User: The target is small ribosomal subunit protein bS16 from Spirochaetota.

Target sequence: MVKIRLKRFGTKKRPYYRIVVAESRNPRDGRVLDEVGLYHPIEKDPEKQIVVKEEQVREWLKRGAQPSETVKRLLNKKNITVK

Starting nanobody, numbered sequentially along its chain: DVQLVESGGGLVQAGGSLRVSCAASGRTFSKLLIGWFRQAPGKEREFVAAILIDLDVRYYADSVKGRFTISRDSAKNTVYLQMNSLKPEDTAVYYCAADPRRNPPGYDEAEEYDYWGQGTQVTVSS

Structure prediction before any mutation:
Amino acid sequence: MVKIRLKRFGTKKRPYYRIVVAESRNPRDGRVLDEVGLYHPIEKDPEKQIVVKEEQVREWLKRGAQPSETVKRLLNKKNITVK
Amino acid sequence: DVQLVESGGGLVQAGGSLRVSCAASGRTFSKLLIGWFRQAPGKEREFVAAILIDLDVRYYADSVKGRFTISRDSAKNTVYLQMNSLKPEDTAVYYCAADPRRNPPGYDEAEEYDYWGQGTQVTVSS
Repeated sequence: MVKIRLKRFGTKKRPYYRIVVAESRNPRDGRVLDEVGLYHPIEKDPEKQIVVKEEQVREWLKRGAQPSETVKRLLNKKNITVK
Repeated sequence: DVQLVESGGGLVQAGGSLRVSCAASGRTFSKLLIGWFRQAPGKEREFVAAILIDLDVRYYADSVKGRFTISRDSAKNTVYLQMNSLKPEDTAVYYCAADPRRNPPGYDEAEEYDYWGQGTQVTVSS
């Protein structure tokens, strides 16, 4: 199954995330197929807090990739509606 | 294992424009955060601009915002810094730096960059 999820980077005090597409039998060690965005939760500029490669994300969704609940919320904030 | 080569520095009159370039090799270009820093004589190294290559997220110091534009040409593995409306206080050696960890929270901190070029001199005369 192909999932769209956050992958954590940065430090304990300064985390950031990449939005990744992964083939996962084990979410922790799943192979990353694509990197399609960034989520930087402490960034104050809203245009830089969530950055998404919209065309690539829409293509993965069309191919049946399943976004996590958190990724769904981030995509909806960027007007990429996922229910 | 990232090699960075700056070019395009020189002498320019105040109000003029200059473009400096940073050619990167040794790692996949799209997996880099590339920054520009500058150092004037007797001063500490100062952040200028940075770009997260794969997402084209661009950052600027307040002192250059609106005058400088960072960009990339992935076909040439090159980052550009277009400097417009140049002032004498922009005079410095400009350094290109790379962070393969792509750490956006530290984009303006020189110590977060592992690889550095040799620098290119930019001199703005009045």

All structures here, and all judgments of whether binding rises, falls or holds, are computed rather than measured.

Predict the direction in which R58G+Y59M shifts affinity.

Advisor: Downward; predicted affinity drops. In the starting binder's CDR2, the R58 backbone hydrogen-bonds to target K48, and Y59 rests against the same lysine. The variant cannot be placed reliably on the target, and neither substitution can be singled out.

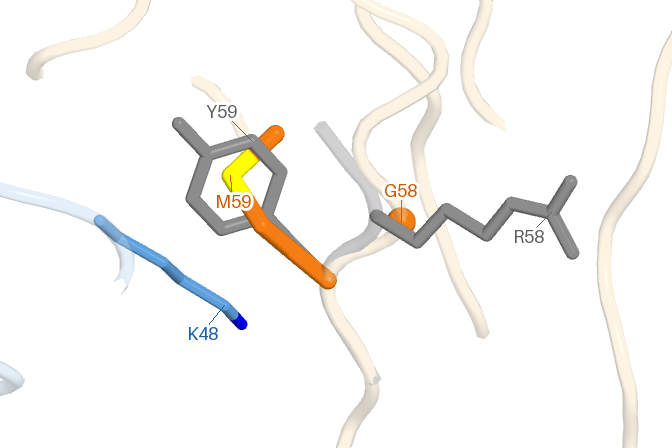
R58G+Y59M laid onto the earlier pose near K48, with old side chains gray, new ones orange and target residues blue. Each close-up shows one of several predicted models, with close polar atoms joined by dashes; a bond that most other predictions lack is treated as absent in the text.

User: How does binding shift, if at all, with V57I+R102W?

Advisor: It shifts downward in the prediction. Binder V57, in CDR2, lies against target K48 and V51, while R102, in CDR3, forms a salt bridge with target E35. Tryptophan cannot supply that charge, but the variant's placement is uncertain and either substitution could be responsible.

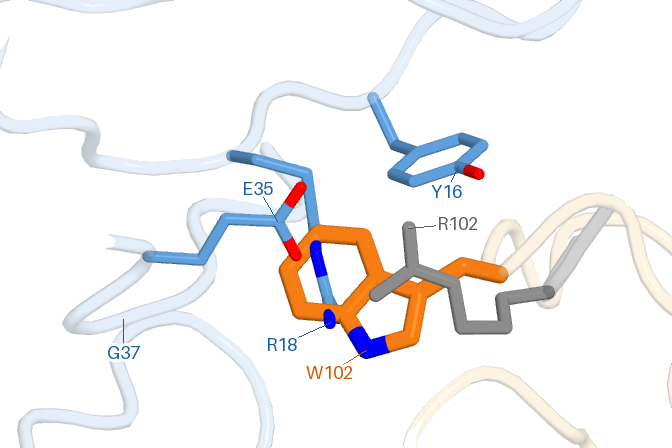
R102W laid onto the earlier pose, with target Y16, R18 and E35.

User: Is I34V+P104I a gain or a loss?

Advisor: A large predicted gain, and both substitutions carry forward. Binder position 34, in CDR1, has no lasting target contact either way. In CDR3, P104 touches target Y16 and L38, whereas I104 touches Y16 and H40.

Elsewhere, binder D54 switches its salt bridge from target R18 to K53 and no longer sits close to the like-charged E35. The binder's R101 gains a backbone hydrogen bond to target R18. Isoleucine may suit the aromatic patch better, though this pair cannot separate its contribution from that of V34.

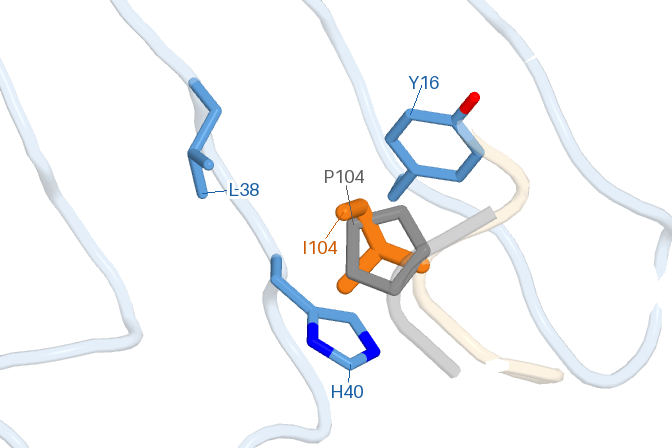
P104I with target Y16, L38 and H40.

User: Is the D54N variant a poorer binder than the best design so far?

Advisor: No, it is predicted to bind better, and N54 stays. This CDR2 position trades a salt bridge with target K53 for a hydrogen bond to target E35. With opposite charges nearby, a neutral amide plausibly fits better, since it can donate a hydrogen bond to a glutamate that aspartate would repel.

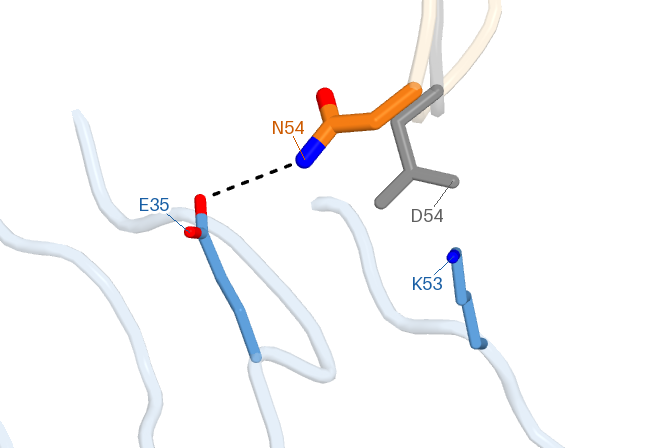
D54N with target E35 and K53.

User: Is I104M+E109W worth pursuing for binding?

Advisor: No, it is expected to bind far worse. In the binder's CDR3, I104 sits against target Y16 and H40, and E109 pairs with target R14. The variant replaces a branched side chain with a flexible one and removes that charge pair. No dependable pose emerges, so the two effects remain entangled.

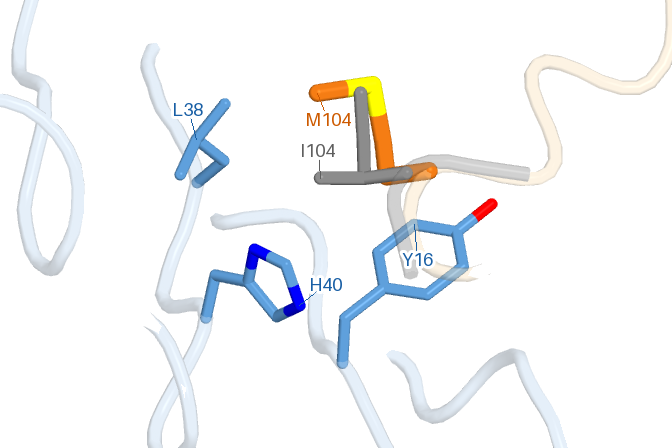
I104M with target Y16, L38 and H40.

User: Which way does G106W move affinity?

Advisor: Sharply downward, by prediction. Binder G106, in CDR3, only grazes target R14, and with tryptophan the docking becomes uncertain. The loop may lack room for a large ring, or need a backbone shape that glycine allows.

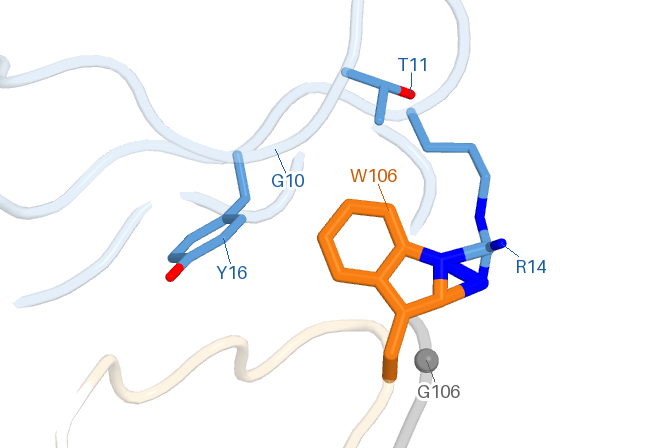
G106W with target G10, T11, R14 and Y16.

User: How does binding respond to R58K?

Advisor: Predicted binding hardly shifts, so R58 remains. Both residues hydrogen-bond to target K48 through the binder's backbone, which probably explains why the side chain can change.

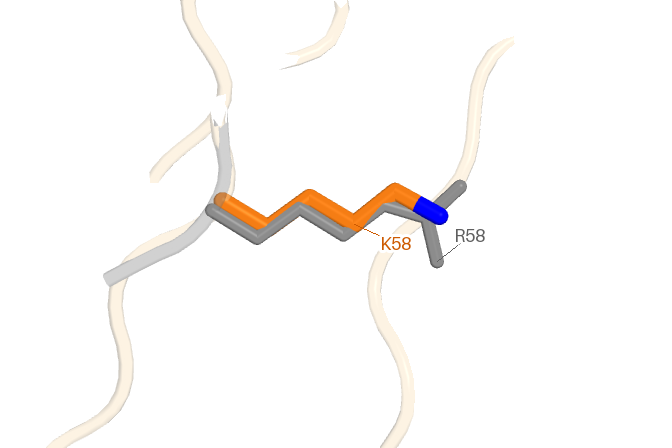
R58K, with no target residue near enough to be drawn.

User: Would you call P105E a gain or a loss?

Advisor: A predicted gain, and E105 joins the best design so far. Proline at this CDR3 position lies against target R14 and Y16. Glutamate keeps both contacts, adding a salt bridge to R14 and a hydrogen bond to target H40.

Binder E109 loses its own bridge to R14, and binder R101 its backbone bond to Y16. The net benefit may come from one residue combining packing with polar contacts suited to both arginine and histidine.

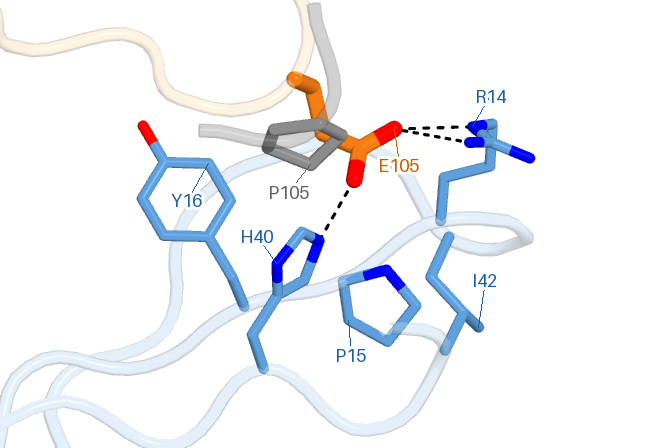
P105E with target R14, Y16, H40 and I42.

User: Does Y59Q make a poorer binder than the best design so far?

Advisor: Yes, a far poorer one in the prediction, with no settled pose. Binder Y59 only brushes target E43 and K48, so its contacts do not explain the loss. The ring might support the shape of CDR2.

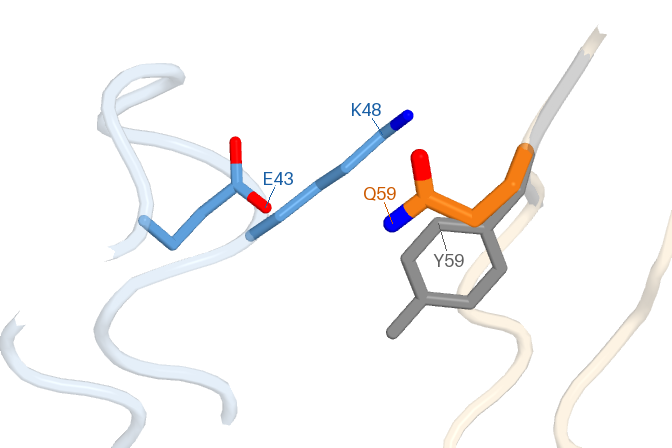
Y59Q laid onto the earlier pose, with target E43 and K48.

User: Is V57S worth pursuing?

Advisor: No, modelled binding is much weaker. Binder V57 nestles against target K48 and V51, while serine keeps only a faint touch on V51. A small polar group presumably cannot replace valine's nonpolar contact with the target's valine and the carbon chain of its lysine.

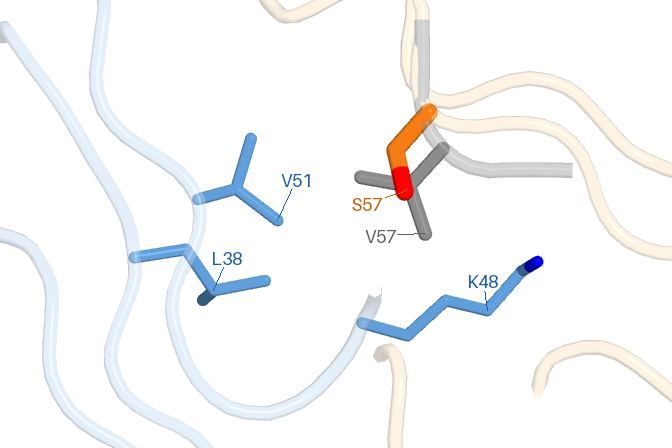
V57S with target L38, K48 and V51.

User: Predict how L55F+I104P shifts affinity.

Advisor: Downward; affinity is expected to drop. In CDR2, binder L55 covers target G37, L38, V51 and K53, and phenylalanine extends this to E35 and V36. Restoring proline at binder position 104 keeps target Y16 and H40 but loses L38, which I104 reaches in the best design so far.

Binder N54 also turns from target E35 to K53, binder R102 loses its backbone bond to target Y16, and binder E105 leaves Y16 to lean on target H40 and I42. Wider contact at 55 does not ensure a better fit, although neither substitution is isolated.

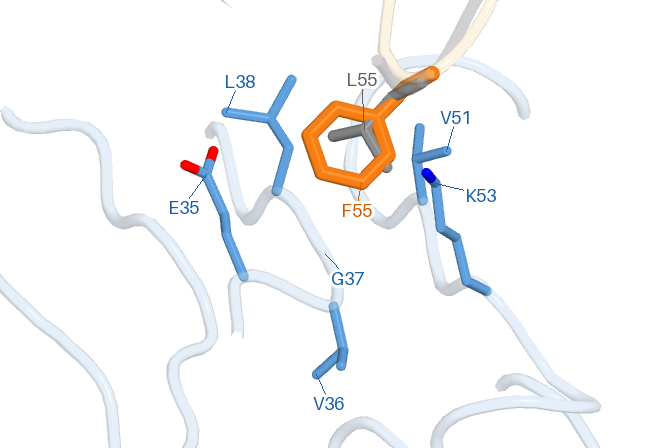
L55F with target E35, V36, G37, L38, V51 and K53.

User: What happens to binding with R102G?

Advisor: It falls steeply in the prediction, and the binder's placement becomes unclear. Binder R102 makes a backbone hydrogen bond to target Y16 and a salt bridge with E35, despite lying near the target's positive R18. Glycine removes the bridge and may loosen the loop, costs that seem to outweigh any relief from repulsion.

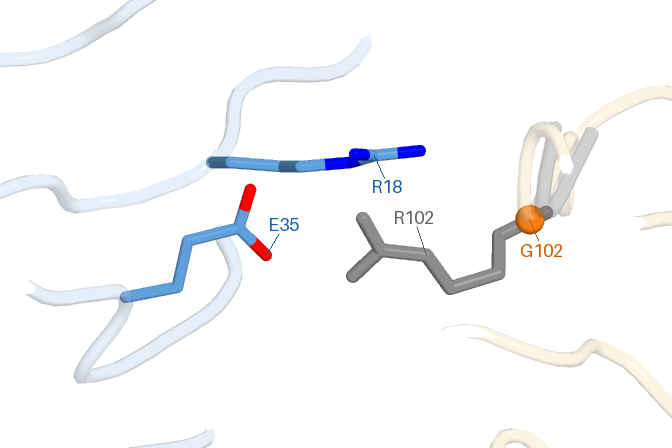
R102G with target R18 and E35.

User: Is N54P a gain or a loss?

Advisor: A predicted loss. Binder N54 hydrogen-bonds to target E35, whereas proline merely skims target K53. Proline has no donor for that bond and restricts the backbone, either of which could matter.

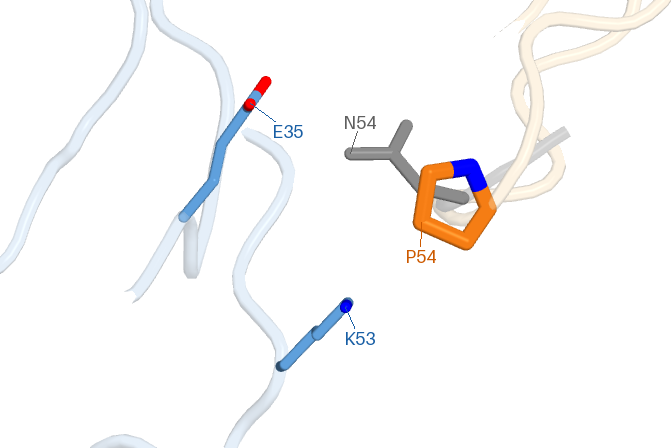
N54P with target E35 and K53.

User: Is R58Q a poorer binder than the best design so far?

Advisor: No, it is predicted to be about equivalent, and R58 is retained. The backbone bond to target K48 survives again, suggesting that positive charge at this binder position is dispensable.

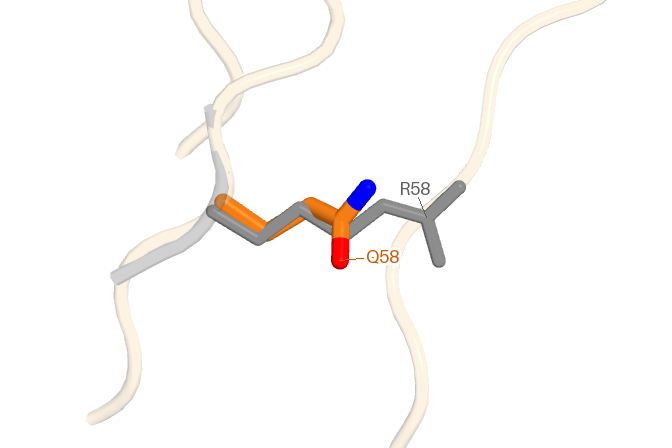
R58Q, with no target residue close enough to show.

User: Is N54H+N103V worth taking further?

Advisor: No, predicted binding is far worse. Histidine replaces the binder amide that bonds to target E35, and valine replaces a CDR3 asparagine lightly touching target Y16. The variant has no trustworthy pose, and the loss cannot be assigned to either change.

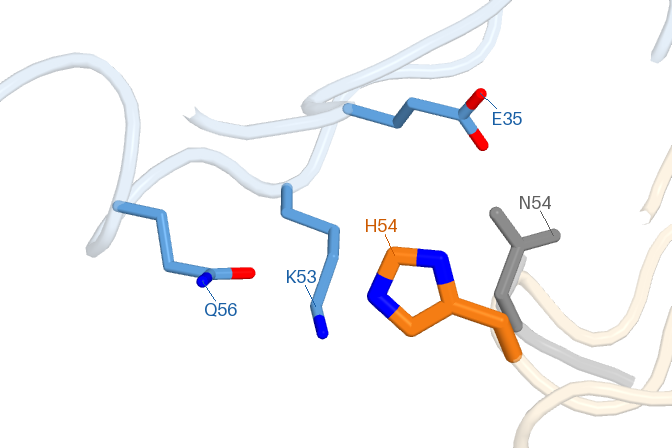
N54H with target E35, K53 and Q56.

User: In which direction does I104R move affinity?

Advisor: Strongly downward, as computed, leaving the pose unresolved. Binder I104 fits against target Y16, L38 and H40. A long, charged arginine probably suits this largely nonpolar patch poorly.

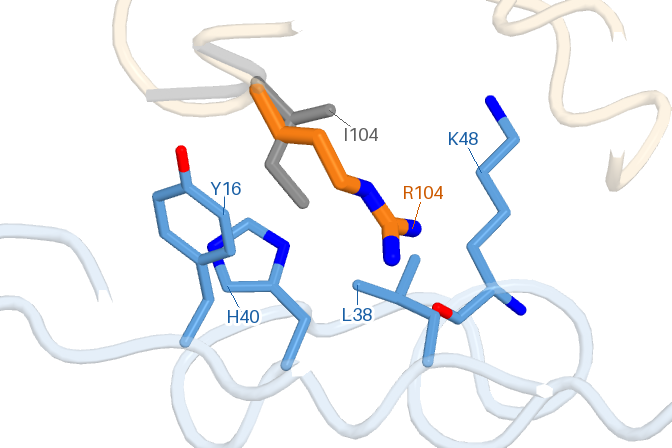
I104R laid onto the earlier pose, with target Y16, L38, H40 and K48.

User: And how does binding shift with I104N?

Advisor: Far downward in the prediction, again without a clear pose. Asparagine is neutral and much nearer isoleucine's size, so charge and length cannot be the whole problem. Target Y16, L38 and H40 appear to favor a hydrophobic partner.

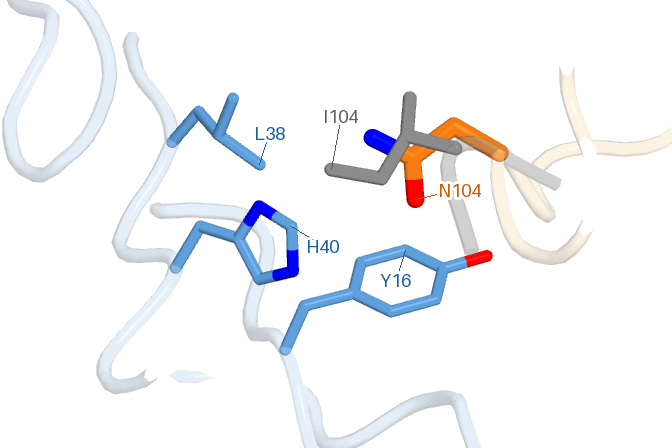
I104N laid onto the earlier pose, with target Y16, L38 and H40.

User: Does L55A count as a gain or a loss?

Advisor: A large predicted loss, with the binding arrangement left in doubt. Binder L55 spans target G37, L38, V51 and K53. Alanine's lone methyl group is probably too short to fill that space.

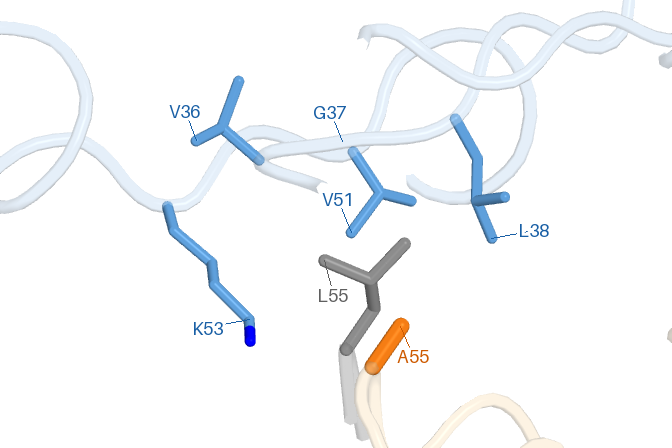
L55A with target V36, G37, L38, V51 and K53.

User: Does N103D bind more poorly than the best design so far?

Advisor: Yes, it is modelled as a poorer binder. Asparagine and aspartate at this binder position both make only glancing contact with target Y16, so the contacts offer no explanation. The added charge might disturb CDR3.

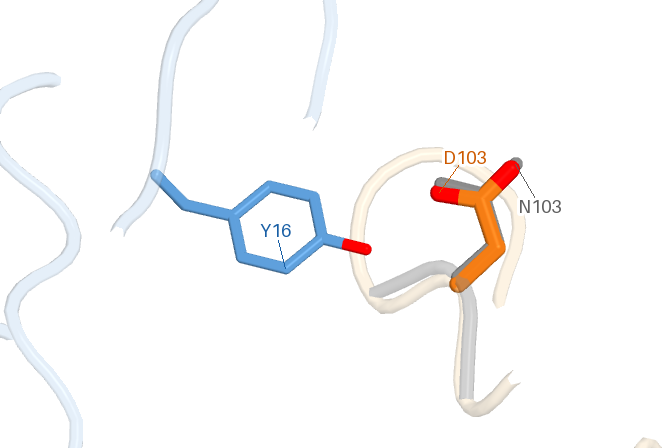
N103D with target Y16.

User: Which design is best overall, and what does this target want from a binder?

Advisor: The best carries I34V+D54N+P104I+P105E. It is predicted to bind far better than the starting nanobody, with a confidently modelled interface.

Final sequence: DVQLVESGGGLVQAGGSLRVSCAASGRTFSKLLVGWFRQAPGKEREFVAAILINLDVRYYADSVKGRFTISRDSAKNTVYLQMNSLKPEDTAVYYCAADPRRNIEGYDEAEEYDYWGQGTQVTVSS

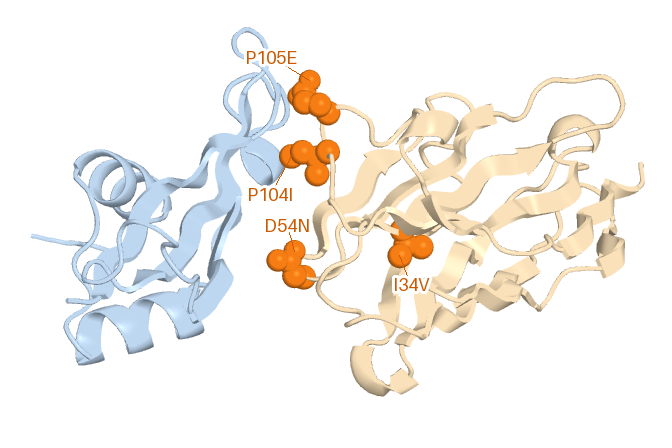
The final complex, with the target pale blue, the binder pale orange and side chains that differ from the start as orange spheres.

The predictions favor hydrophobic side chains at three binder positions: leucine at 55 over target G37, L38, V51 and K53, valine at 57 against target K48 and V51, and isoleucine at 104 against target Y16, L38 and H40.

Around these, they favor matched polar partners: a neutral amide at 54 and arginine at 102 for target E35, and glutamate at 105 for target R14 and H40. Backbone hydrogen bonds link binder R58, R101 and R102 to target K48, R18 and Y16, respectively, and position 58 tolerates lysine or glutamine.

They disfavor alanine at 55, serine at 57, polar or charged residues at 104, proline at 54 and glycine at 102. Binder Y59, N103 and G106 also seem best retained: although they hardly touch the target, the single substitution tried at each lowers predicted binding.